An antibody approaching this site on ferrous iron transport protein A, from an Acholeplasmataceae bacterium, faces mixed chemistry. Greasy side chains lie among acidic and basic ones, so covering the former means finding partners for the latter or leaving them room for water. Every structure and outcome here is computed, and no binding has been measured.

The target: MRRIVLPKDKKVEDCFYIENDKVITLNNLKKNQIAKVLKIDIPSSTLRRRLLDMGLTKNTEVMVVNVAPFGSPITIKLRDYQLSVRKKDLENVIVEVIS

The starting antibody Fv: VH: QVQLQESGPGLVAPSQSLSITCTVSGFSLTSYQVNWVRQPPGKGLEWLGMISTSGNTQYNSALKSRLSISKDNSKSQVFLKMNSLHTDDTARYYCARIESFRIAYWGQGTTVTVSS VL: DIVLTQSPASLSASVGETVTITCRASGNVKNLFAWYQQKQGKSPQLLVYYVKKLADGVPSRFSGSGSGTQYSLKINSLQPDDFGSYYCQHTDPPSTFGGGTKLEIK

The predicted pose of the binder on its target:
């Protein structure tokens, strides 16, 4: 992956790769991992609205506290509450792993 | 700018009740939970309890029977009440705003002395 | 409530040395774990959260580590401004603090 950095004091700014191992979908966040929501990349406005109403807004920090047998539902902790959400509903929630 | 300011009675007699008001500015109590923490003179920090954005509370189990936390969102105030005071309740009392899962903003605290 | 046993209670070290403070939890804290610094007469200040994430403005000579029930704060190249008290915290309500470590320089 190439990254373009705008220079202030360099003649040529590098085309370089960002290692995006930290940027994943929320459905792939592991138990006890913590991530920051970057965006919800979903064409459906109904599901997008529901996820936003649940509190999955930009910059919200979330932690997976439990993954049920067979991988779904996933229980996440955010703000001052917990939610159990189907794994598939989180597949388009883009997050950055913090810890 | 985020600020929290505690205001309390200073000196209180044993067996009486303590009331402390935390006045906040720069944020809404509907968006952030607040914690209460105390520190006896020369001793460590002790978590007392919290009030969530929706008004739910949780308390230190050892103190739960004597503690009550409430708030008034429209006045930007959080209230701590503690009943049946002992001299051991002498401490500096802090309110603090939670940033996700950590305390990022602390008030300067107010000292309460429990003495005859 | 989870009990945090913090050690040592008191520590003296010289500028430039490396020190480690430890905190043992009586149960699983699930990465909801923080460290605070408190200078004499001041409110505590957040130092580390989520076990190892540095708060804004905290120098990289501070580092947190741990998992399960054992956690540590390490301060490399100790500076005069680092003296004071340090507290660990399990941040999930009902929350608890460790007993504290007083760090004296020299």
């Amino acid at each position: 992956m190439r990254r373009i950095v705008l220079p202030k004091d360099k003649k040529v700014e590098d085309c370089f790769y960002i290692e995006n191992d930290k940027v994943i979908t929320l459905n792939n966040l592991k138990k006890n991992q913590i991530a920051k929501v970057l965006k919800i990349d979903i064409p459906s406005s109904t599901l997008r609205r529901r996820l936003l109403d649940m509190g999955l807004t930009k910059n919200t920090e979330v932690m997976v506290v439990n993954v049920a047998p067979f991988g779904s539902p996933i229980t996440i902790k955010l703000r001052d509450y917990q939610l159990s959400v189907r794994k598939k509903d989180l597949e388009n929630v883009i997050v950055e792993v913090i810890s | 700018q985020v600020q929290l300011q505690e205001s309390g009675p200073g000196l209180v007699a044993p067996s009486q009740s303590l009331s402390i008001t935390c006045t906040v500015s720069g944020f809404s109590l509907t968006s952030y939970q607040v914690n209460w923490v105390r520190q006896p003179p020369g001793k460590g920090l002790e978590w007392l309890g919290m009030i969530s954005t929706s008004g739910n509370t949780q308390y230190n189990s050892a103190l739960k029977s004597r503690l009550s936390i409430s708030k008034d969102n429209s006045k930007s105030q959080v209230f701590l009440k503690m009943n049946s005071l002992h001299t051991d309740d002498t401490a500096r009392y802090y309110c603090a705003r939670i940033e996700s899962f950590r305390i990022a903003y602390w008030g300067q605290g107010t000292t309460v002395t429990v003495s005859s | 409530d989870i009990v945090l046993t913090q050690s040592p209670a008191s520590l003296s070290a010289s500028v430039g040395e490396t020190v480690t403070i430890t905190c043992r939890a009586s149960g699983n804290v699930k990465n909801l774990f923080a460290w605070y610094q408190q200078k004499q007469g001041k409110s505590p200040q957040l130092l580390v959260y989520y076990v190892k994430k540095l708060a804004d403005g905290v120098p990289s000579r501070f580092s947190g580590s741990g998992s399960g029930t054992q956690y540590s704060l390490k301060i490399n190249s100790l500076q005069p401004d680092d003296f004071g008290s340090y507290y660990c915290q399990h941040t999930d309500p009902p929350s608890t603090f460790g007993g504290g470590t007083k760090l004296e320089i020299k």

Numbering is sequential along each chain. Antibody residues are marked heavy or light, and the rest belong to the target. Each candidate is built on the baseline, the best design so far.

After S to G at heavy position 52, the antibody is predicted to bind tighter. The serine, in CDR-H2, rests against target D80, while glycine hardly reaches it. Removing the side chain may let the two loops settle together more comfortably. This candidate becomes the baseline.

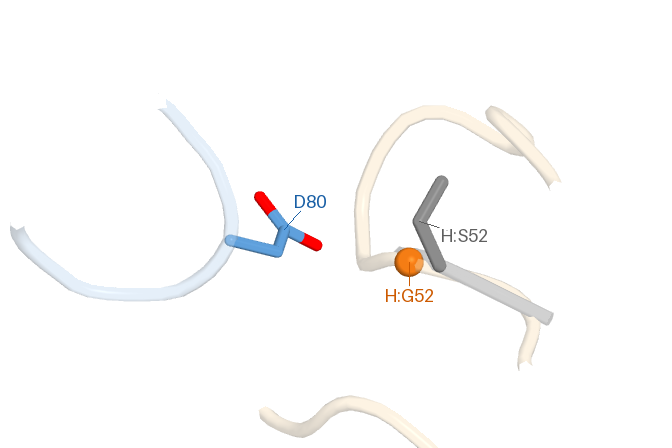
S to G at heavy position 52 beside D80, with the old side chain gray, the new one orange and target residues blue. In every panel, a dashed line is a polar contact in that particular model; the text counts only contacts that most of the models share.

With K to H at light position 30 and Y to F at light position 50, the modelled complex weakens sharply. Light K30 lies against N32 and M63, while light Y50 touches I34 and I98 and hydrogen-bonds to E61. Phenylalanine lacks the hydroxyl for that bond, but the candidate has no reliable placement, and either mutation could be responsible.

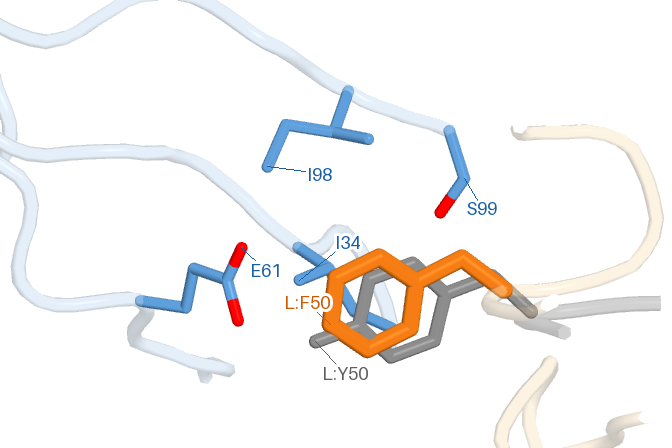
Y to F at light position 50, with target I34, E61, I98 and S99.

If G to K at heavy position 52 is tested, it is expected to come out far behind the baseline. Glycine only grazes D80, and with lysine no convincing binding arrangement emerges. Although the charges are complementary, there is probably too little room, which would also explain why glycine beats serine.

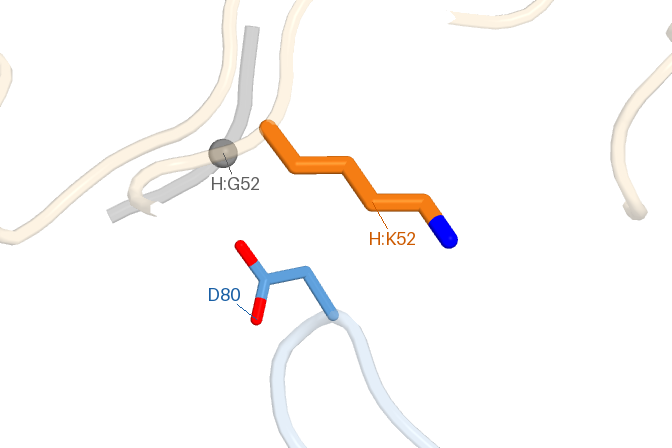
G to K at heavy position 52, near target D80.

After V to I at light position 51, the antibody is predicted to hold the target more tightly. Neither side chain makes lasting contact with it, so the contacts do not explain the gain. The extra carbon might adjust CDR-L2 around neighboring light Y50. This mutation joins the baseline.

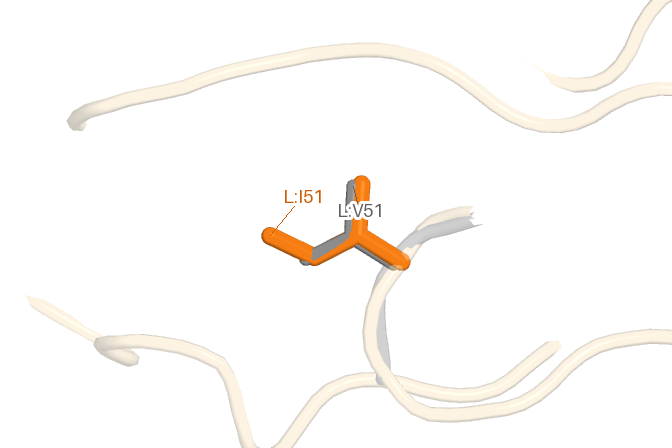
V to I at light position 51, with no target residue close enough to show.

For L to G at light position 32 plus Y to F at light position 50, the prediction is much looser binding. Glycine removes the side chain covering M63 and K77, and phenylalanine again gives up the hydroxyl. The antibody's position becomes uncertain, and the two losses cannot be separated.

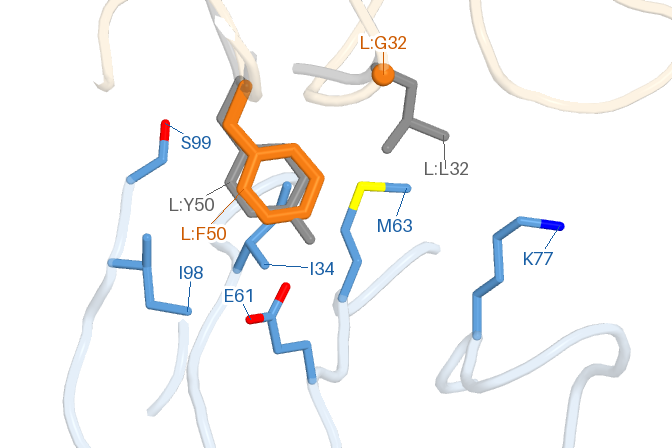
L to G at light position 32 and Y to F at light position 50, overlaid on the earlier pose near target I34, E61, M63 and K77.

Should Y to Q be made at light position 50, predicted recognition deteriorates severely. The tyrosine spans I34, E61, I98 and S99, whereas the glutamine candidate cannot be placed with confidence. Glutamine can also hydrogen-bond, so polarity alone seems a poor substitute for a broad, rigid ring.

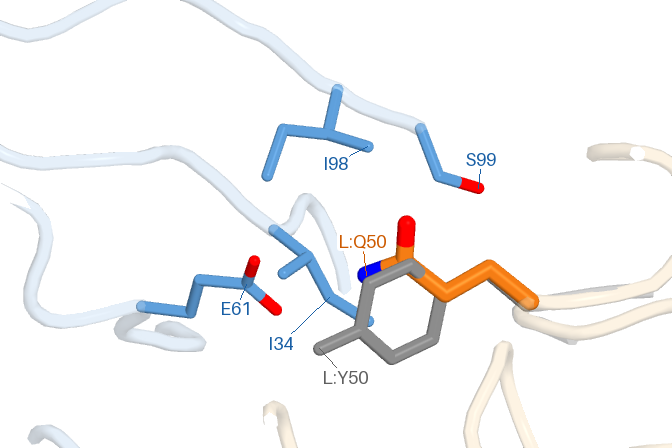
Y to Q at light position 50, overlaid on the earlier pose with target I34, E61, I98 and S99.

After F to L at heavy position 101, the antibody is expected to bind far more loosely. This CDR-H3 phenylalanine presses against K77 and L78, and leucine yields no dependable complex. Both are hydrophobic, which suggests that the ring's reach and flat shape matter.

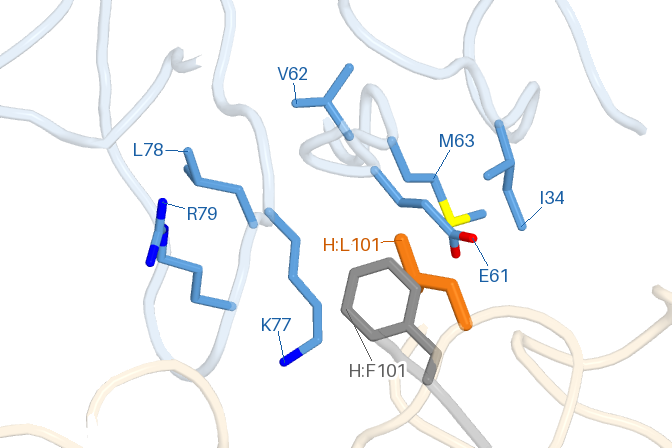
F to L at heavy position 101, among target residues including K77 and L78.

Owing to I to V at heavy position 98 and S to G at heavy position 100, the modelled complex strengthens. Heavy position 98 has no steady target contact either way, and glycine surrenders the serine's hydrogen bond to E61. However, heavy F101 now reaches I34 and V62, and heavy T53 gains a hydrogen bond to D80. A trimmer CDR-H3 may seat its ring better. Both mutations enter the baseline, their separate contributions unknown.

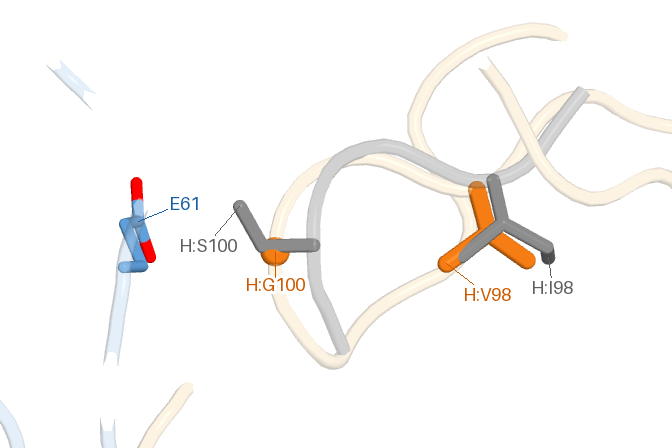
I to V at heavy position 98 and S to G at heavy position 100, with target E61.

If G to N at heavy position 100 is tested with K to R at light position 30, the pair is predicted to trail the baseline. Asparagine hydrogen-bonds to the E61 backbone, and arginine adds M63 to the lysine's contact with N32. Yet heavy F101 loses I34 and V62, so the new contacts may cost more valuable packing.

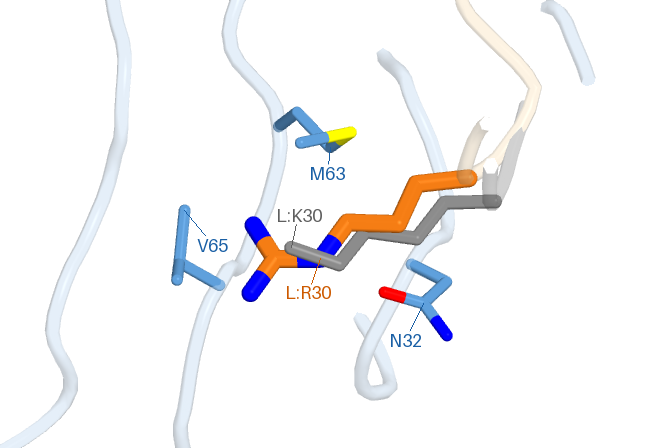
K to R at light position 30, with target N32, M63 and V65.

After F to L at light position 33 and K to S at light position 52, the computed grip is about as tight as the baseline's. Neither position steadily engages the target before or after, and the pair is not kept.

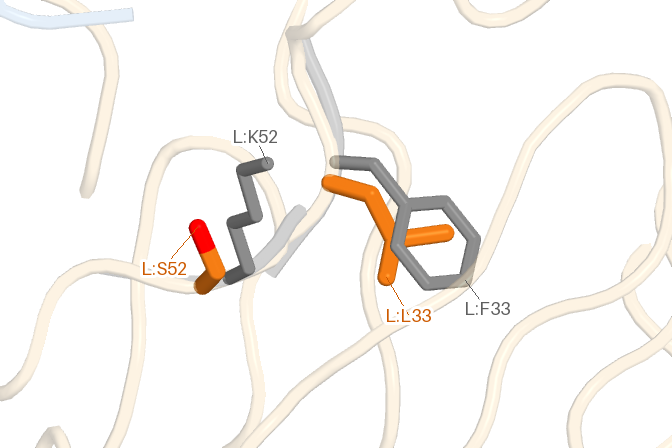
F to L at light position 33 and K to S at light position 52, with no target residue nearby.

For K to S at light position 52 alone, predicted binding is on par with the baseline. Neither residue has a regular partner on the target, so this charge appears dispensable. The baseline retains lysine.

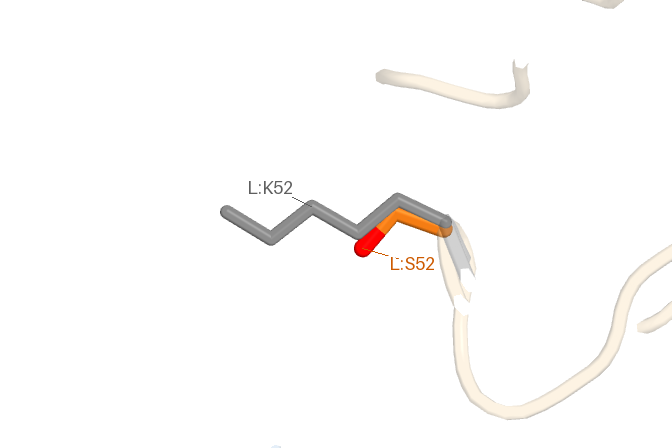
K to S at light position 52, with no target residue in range.

Should D to R be made at light position 92, recognition is expected to suffer badly. The CDR-L3 aspartate forms a salt bridge with K77. Arginine instead puts a positive charge beside that lysine, presumably turning attraction into repulsion.

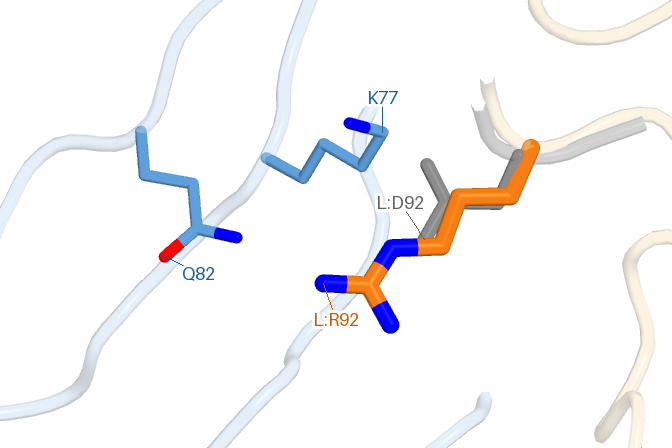
D to R at light position 92, with target K77 and Q82.

After T to N at heavy position 53 and F to M at heavy position 101, predicted binding loosens. Asparagine keeps the backbone hydrogen bond to D80 but loses the threonine's second bond. Methionine retains V62, M63 and K77 while letting go of I34, E61 and L78. New hydrogen bonds from heavy S54 and heavy N56 to D80 apparently fail to compensate.

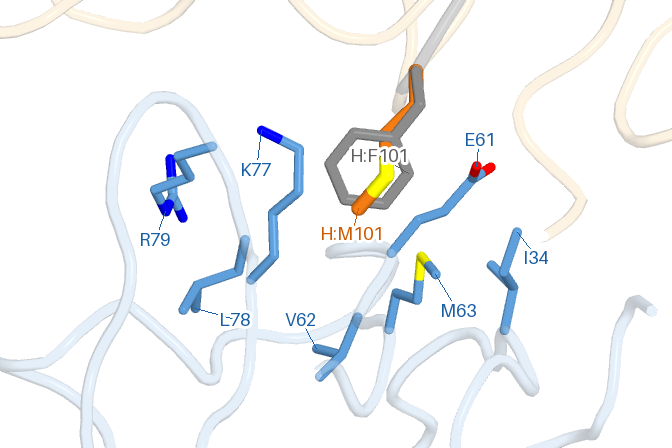
F to M at heavy position 101, among target residues including I34, V62, M63 and L78.

Owing to K to L at light position 30, the computed complex weakens. Leucine keeps the contact with N32 and adds M63, so the contacts offer no clear reason. Lysine may simply suit these partly polar surroundings better.

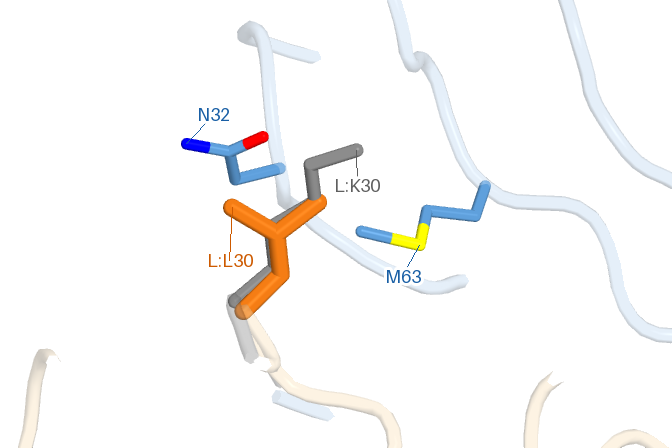
K to L at light position 30, beside target N32 and M63.

If Q to A at heavy position 58 is tested, it is expected to finish level with the baseline. Neither side chain consistently meets the target, which probably explains the indifference. The glutamine stays.

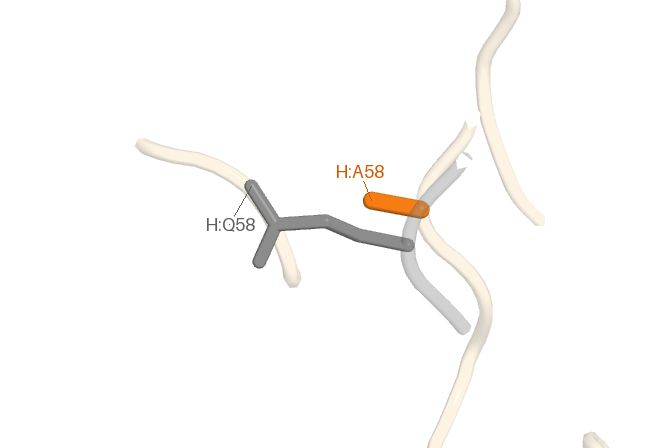
Q to A at heavy position 58, with no target residue close by.

After F to L at light position 33 alone, the antibody is predicted to hold on about as tightly as before. Neither residue makes steady target contact, and although light N31 loses touch with I34, that seems to cost little. The baseline is unchanged.

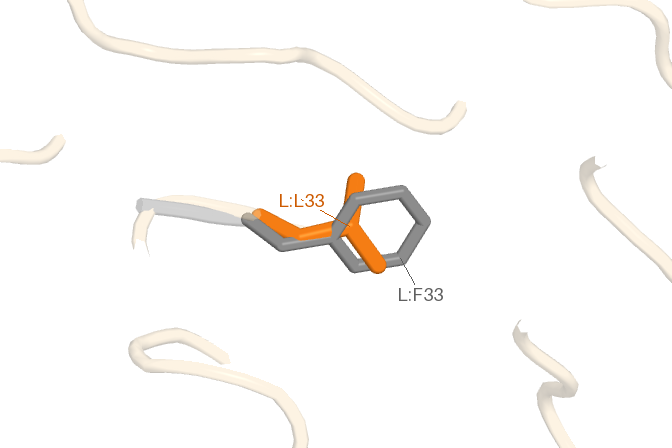
F to L at light position 33, with no target residue near enough to draw.

For T to K at heavy position 53, the prediction is looser binding. The backbone bond to D80 survives, but the side-chain bond disappears, and lysine lies against positively charged R79. That pairing of like charges probably adds to the loss.

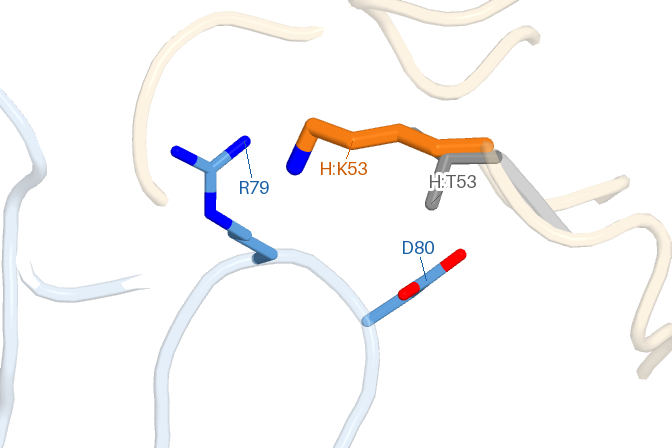
T to K at heavy position 53, with target R79 and D80.

Should T to R at heavy position 53 and F to D at heavy position 101 be made together, predicted recognition falls steeply. Arginine likewise sits against R79 and keeps only the backbone bond to D80. Aspartate abandons the ring's packing and brings a negative charge near E61. Both plausibly hurt, in unknown proportions.

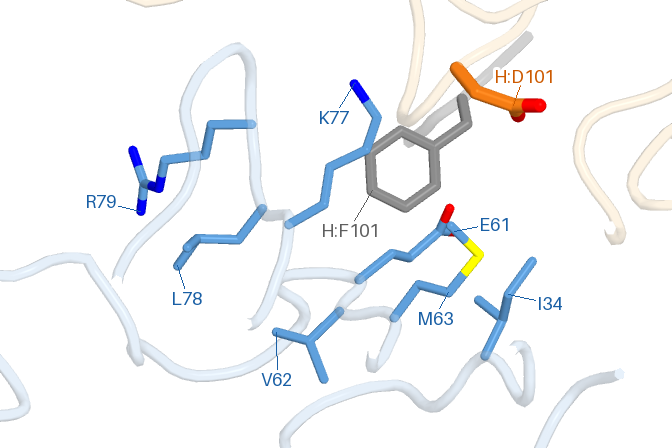
F to D at heavy position 101, among target residues including I34, E61 and K77.

The best design carries S to G at heavy positions 52 and 100, I to V at heavy position 98, and V to I at light position 51. It is predicted to bind far better than the starting antibody.

Its sequence: VH: QVQLQESGPGLVAPSQSLSITCTVSGFSLTSYQVNWVRQPPGKGLEWLGMIGTSGNTQYNSALKSRLSISKDNSKSQVFLKMNSLHTDDTARYYCARVEGFRIAYWGQGTTVTVSS VL: DIVLTQSPASLSASVGETVTITCRASGNVKNLFAWYQQKQGKSPQLLVYYIKKLADGVPSRFSGSGSGTQYSLKINSLQPDDFGSYYCQHTDPPSTFGGGTKLEIK

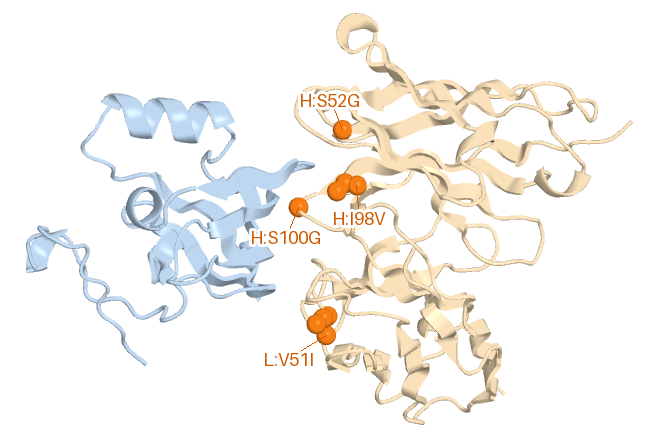
The final complex, with the target pale blue, the antibody pale orange and side chains that differ from the start as orange spheres.

For this target, the predictions favor two aromatic anchors: heavy F101 across the patch around I34, V62, M63 and L78, and light Y50 against I34 and I98 with a hydrogen bond to E61. They also favor an acid at light position 92 facing K77, threonine at heavy position 53 bonding to D80, and lysine over leucine at light position 30. The modelled interface further includes heavy R102 paired with E61 and light L32 covering M63, though neither is probed alone.

Beside these contacts, small residues appear preferable, with glycine at heavy position 52 and, less certainly, heavy position 100. The predictions discourage replacing either ring, placing positive charge beside K77 or R79, and adding contacts at the expense of the packing around heavy F101.